Student: The target is cytochrome b561: MSQGTHGFGRTTRALHWVMAVGIFGTFALGAYVARMEVGLSNLWLFGLHKTIGISLLALALLRLVWHRIAPPPGPLPGPPEWQMTLARVTHRAMYVFMLAVPVSGYAYASATGLDVLIFGRVTLPPIAPVSEAWEDALLLLHRTLTWTFLALVGLHVAGALKRALGARDGTLRRMLKG

The starting minibinder is: EPTMAERLLELAVEALRDALDSGDADEVFEVAEQARQVLAEVNHDIVHAEGLIEELEALLEEYEASQ

Tutor: All structures and binding outcomes here are computed predictions, not measurements.

Student: Would the binder substitutions Ala15Phe/Glu41Leu/Val42Ile/Val47Phe leave binding unaffected?

Tutor: Yes, predicted binding is essentially unaffected, so the starting design remains the reference. In the second helix, Leu41 keeps glutamate's packing against target Leu43 and Leu117 and its backbone hydrogen bond to Asp115, neither of which needs a charge. Phe15 gains contact with target Leu40, but binder Leu11 loses it, and binder Arg7 loses its hydrogen bond to target Val38.

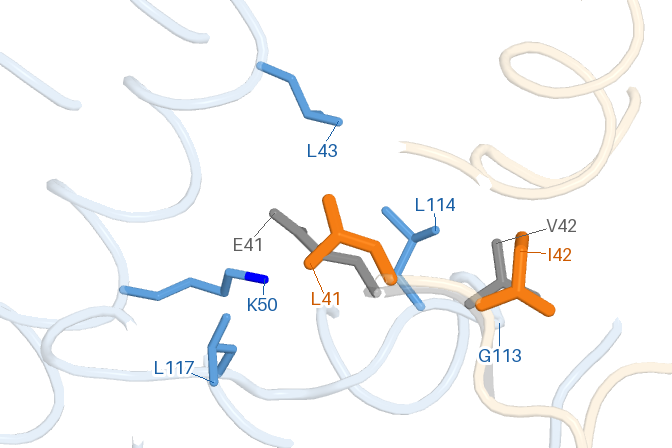
Glu41Leu/Val42Ile near target Leu43, Leu114 and Leu117, with old side chains gray, new ones orange and target residues blue. Here and below, any dashes link polar atoms that lie close in one sampled model; the text counts only contacts that most of the models share.

Student: Does Glu1Tyr/Thr3Tyr/Leu8Gln/Asn43Gln gain or lose affinity?

Tutor: It loses much of its predicted affinity and has no reliable placement. Leu8, in the binder's first helix, normally nestles against target Val38, Gly39, Leu43 and Leu114. Polar glutamine probably suits that greasy patch poorly, though any of the substitutions could contribute.

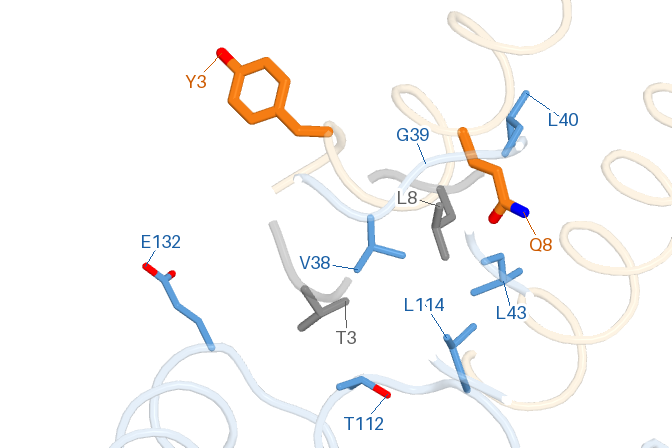
Leu8Gln/Thr3Tyr, overlaid on the reference pose, near target Val38, Leu43, Leu114 and Glu132.

Student: Could Glu1His/Thr3Lys/Arg7Trp/Leu8His cost the binder some grip?

Tutor: Yes, the modelled grip loosens sharply. Lys3 gains a salt bridge to target Asp136, but His8 loses target Val38 and Gly39, and binder Met4 loses target Val38 and Leu114. The new charge pair apparently cannot offset the weaker hydrophobic packing.

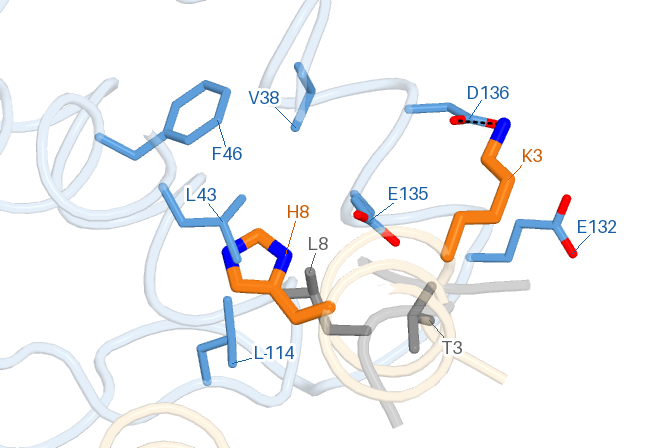
Thr3Lys/Leu8His near target Val38, Leu43, Leu114 and Asp136.

Student: Would Glu1Asp/Leu11Met leave binding as it is?

Tutor: Yes, the prediction hardly moves. Met11 covers target Leu40 as leucine does. Asp1 sits near the like-charged target Glu132, and binder Arg7's hydrogen bond disappears, without evident net cost.

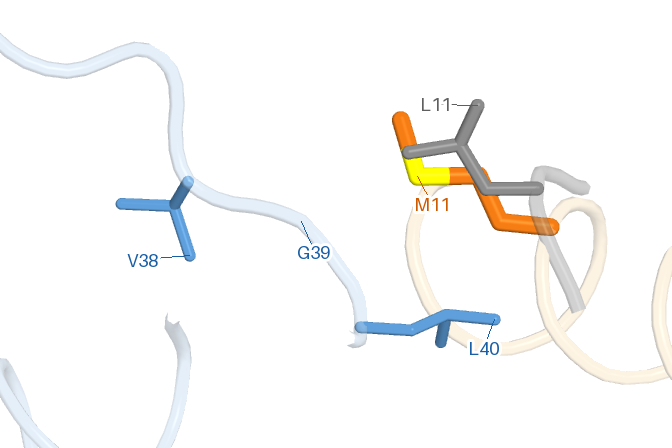
Leu11Met near target Val38, Gly39 and Leu40.

Student: Does affinity rise or fall with Met4Ser/Leu8Glu/Glu41Trp/Ile46Trp?

Tutor: Predicted affinity falls steeply, and no dependable pose emerges. Binder Met4 normally reaches target Val38, Phe46, Thr112 and Leu114. Serine is probably too short for that, while Glu8 brings charge to the neighboring hydrophobic patch. The bulky tryptophans may also interfere.

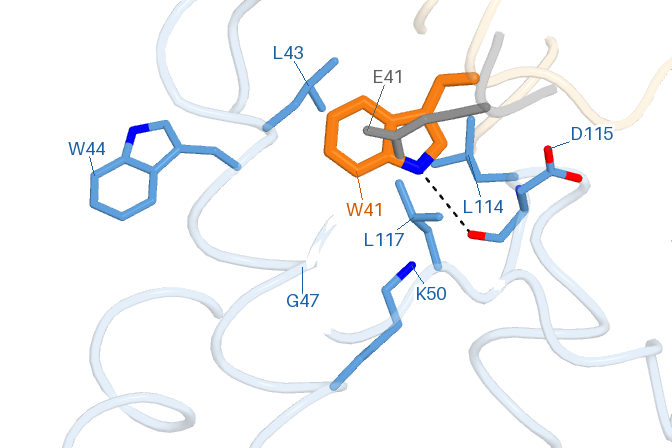
Glu41Trp near target Leu43, Lys50, Asp115 and Leu117.

Student: Could Met4His/Ala5Trp/Glu41Tyr/Asn43Gly weaken the hold?

Tutor: Yes, the predicted hold is far weaker, with no trustworthy pose. In the reference, binder Ala5 and Asn43 make backbone hydrogen bonds to target Thr112 and Gly113, respectively. Tryptophan could crowd that close approach, and glycine could loosen the binder's loop, but Met4 is also gone, so the cause is uncertain.

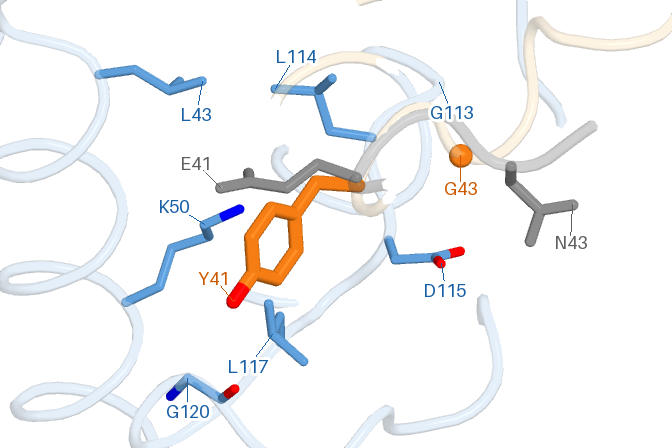
Glu41Tyr/Asn43Gly, overlaid on the reference pose, near target Leu43, Gly113 and Asp115.

Student: Is binding unaffected by Gln34Met/Val42Ala?

Tutor: Essentially, yes, according to the prediction. Met34, in the second helix, keeps contact with target Leu40 and adds Ser41. Ala42, like valine, only grazes the target's Gly113–Asp115 loop, so shrinking it probably sacrifices little.

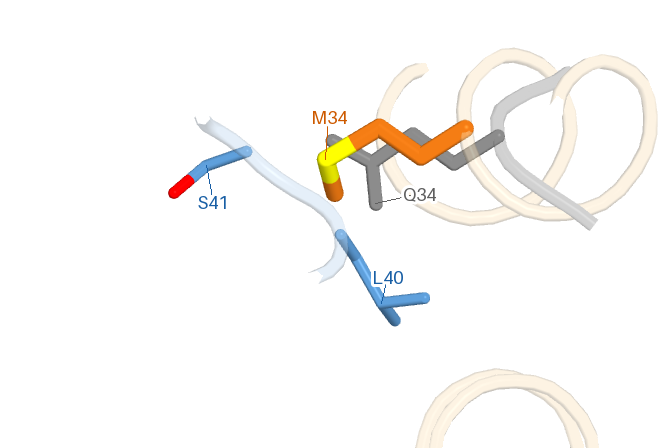
Gln34Met near target Leu40 and Ser41.

Student: Does Leu8Val/Leu11Tyr/Ala15Leu/Val42Ile gain or lose affinity?

Tutor: It loses heavily in the prediction, leaving its placement uncertain. Valine is hydrophobic but may be too short to fill Leu8's place. Alternatively, the larger Tyr11 and Leu15 may crowd target Leu40.

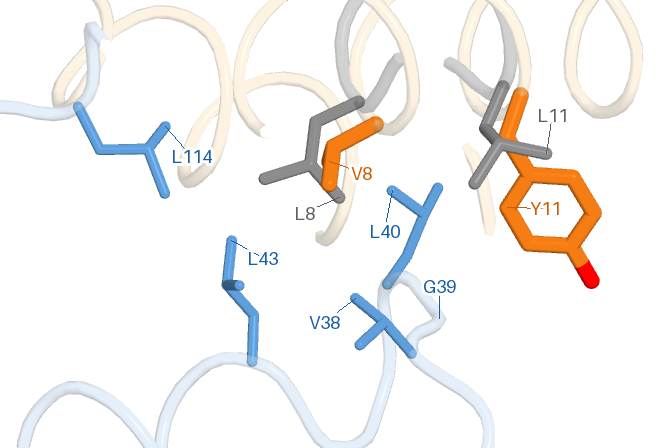
Leu8Val/Leu11Tyr near target Val38, Leu40, Leu43 and Leu114.

Student: Could Thr3Val loosen the grip?

Tutor: No, the predicted grip tightens, and this becomes the reference. Just before the first helix, threonine rests on target Ser131, whereas valine also reaches Val130 and Glu135. Swapping a hydroxyl for a methyl preserves the branched shape and plausibly improves nonpolar packing.

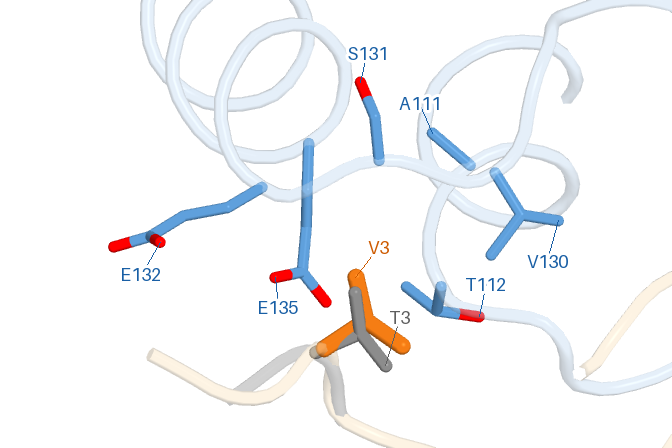
Thr3Val near target Val130, Ser131 and Glu135.

Student: Would Val42Ile/Ile46Asp leave binding unchanged?

Tutor: No, predicted binding rises, and both substitutions join the reference. Ile42 still only brushes the target. Asp46, in the same binder loop, keeps target Val130 but loses Pro126. Binder Val3 gains target Glu132 and binder Ala12 gains target Leu40, while binder Arg7 and Asn43 lose hydrogen bonds to target Val38 and Asp115, respectively. These mixed shifts don't clearly explain the gain.

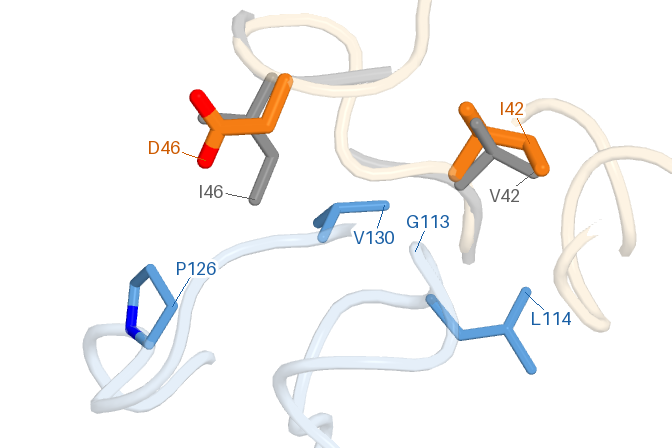
Val42Ile/Ile46Asp near target Gly113, Pro126 and Val130.

Student: Does Ala40Arg gain or lose affinity?

Tutor: Neither, in the prediction, so it is not kept. Arginine could in principle pair with target Asp115, but from this spot in the second helix it makes only glancing contact, as alanine does.

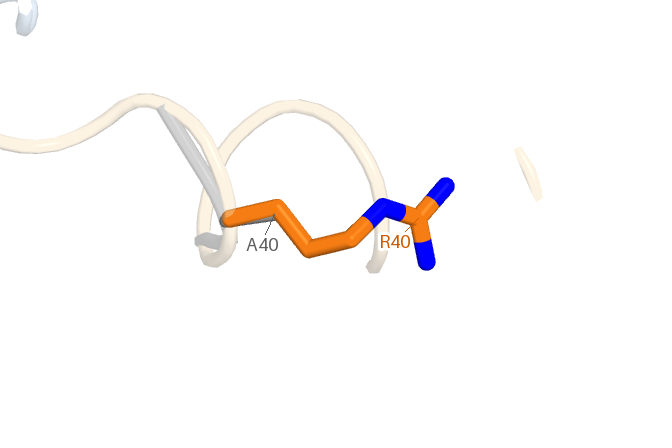
Ala40Arg, with no target residue close enough to be drawn.

Student: Could Glu1Ser/Leu8Gly cost some grip?

Tutor: Yes, the modelled grip loosens drastically, and no convincing pose remains. Binder Glu1 is peripheral, so Gly8 is the likelier cause: it removes the side chain that covers target Val38, Leu43 and Leu114, and may destabilize the helix.

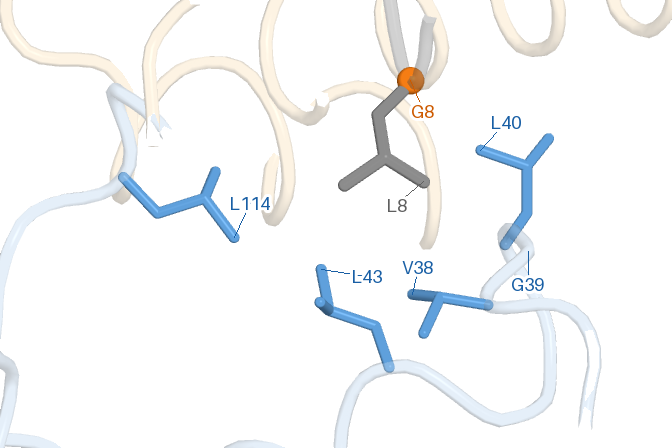
Leu8Gly, overlaid on the reference pose, near target Val38, Leu43 and Leu114.

Student: Would Gln34Ile/Asn43Trp leave binding unaffected?

Tutor: No, predicted binding drops greatly. Ile34 still touches target Leu40, although binder Ala12 no longer does. Trp43 keeps the backbone hydrogen bond to target Gly113 and adds packing on Asp115, Thr123 and Pro126. The contacts don't explain so large a loss, but they show that more contact need not mean a better design.

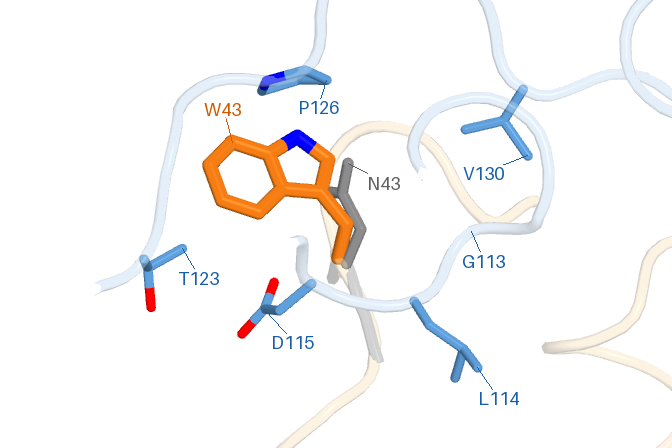
Asn43Trp near target Gly113, Asp115, Thr123 and Pro126.

Student: Does Leu11Met alone gain or lose affinity?

Tutor: Neither is predicted, and Leu11 stays. Both side chains lie against target Leu40, suggesting that either similarly sized hydrophobic residue serves.

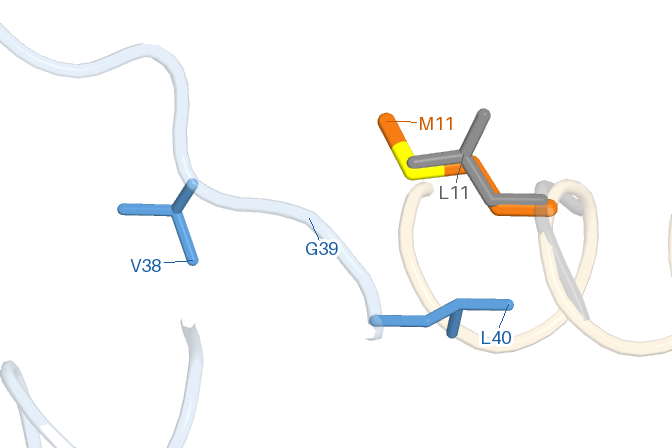
Leu11Met beside target Val38, Gly39 and Leu40.

Student: Could Gln34Asp/Ala40Val weaken the hold?

Tutor: No, the predicted hold stays about the same, as does the reference. Asp34 still meets target Leu40, and Val40 only skims target Asp115 and Leu117. Both binder positions seem to lie on a forgiving rim.

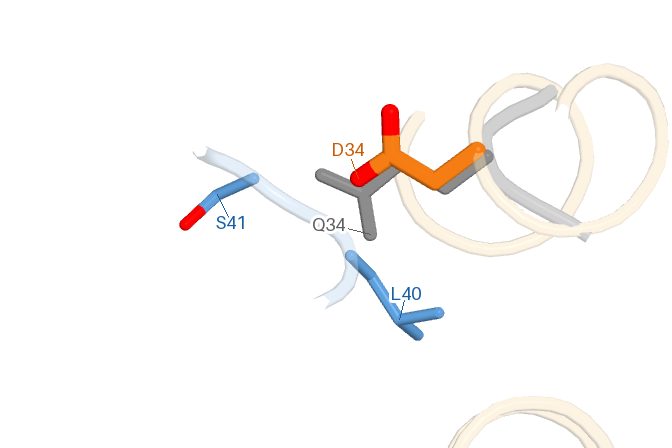
Gln34Asp near target Leu40 and Ser41.

Student: Is binding unaffected by Glu1Ser/Ala5Gly/Glu6Gln/Ala40Arg?

Tutor: No, predicted binding rises, making this the reference. Gly5 gives up packing on target Gly113 and Leu114 but keeps its backbone hydrogen bond to Thr112. Binder Glu41 gains a salt bridge to target Lys50, and binder Asn43 now packs on target Gly113 while binder Val47 leaves it. Ser1, Gln6 and Arg40 make little or no contact. Glycine may let the binder settle differently, and less negative charge may suit the nearby target Glu132 and Glu135, but neither effect is isolated.

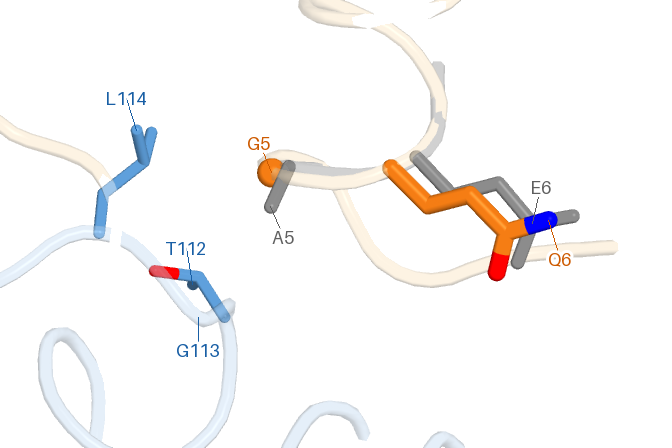
Ala5Gly/Glu6Gln near target Thr112, Gly113 and Leu114.

Student: Which design is best overall?

Tutor: This one, carrying Glu1Ser/Thr3Val/Ala5Gly/Glu6Gln/Ala40Arg/Val42Ile/Ile46Asp. It is predicted to bind far better than the start, with a confidently modelled interface.

Its sequence is: SPVMGQRLLELAVEALRDALDSGDADEVFEVAEQARQVLREINHDDVHAEGLIEELEALLEEYEASQ

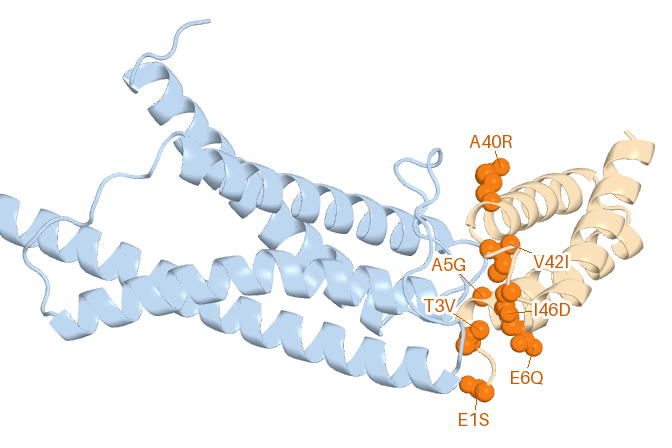
The final complex, with the target pale blue, the binder pale orange and side chains that differ from the start as orange spheres.

Student: What does this target want from a binder?

Tutor: The predictions favor hydrophobic Met4 and Leu8 against the patch formed by target Val38, Leu43, Phe46 and Leu114. Every variant replacing either fares far worse, though always alongside other substitutions. They also favor valine at binder position 3, the only gain traced to a single substitution, and leucine or methionine at 11 against target Leu40.

Along the target's Thr112–Asp115 stretch, the favored design makes backbone hydrogen bonds through a small residue at binder position 5, Asn43 and Glu41, which also pairs with target Lys50. Binder positions 1, 34, 40 and 42 accept some variety, and aspartate is accommodated at 46. The predictions argue against shortening the side chains at 4 and 8 or making them polar, and against replacing Asn43, even when a bulkier residue adds contacts.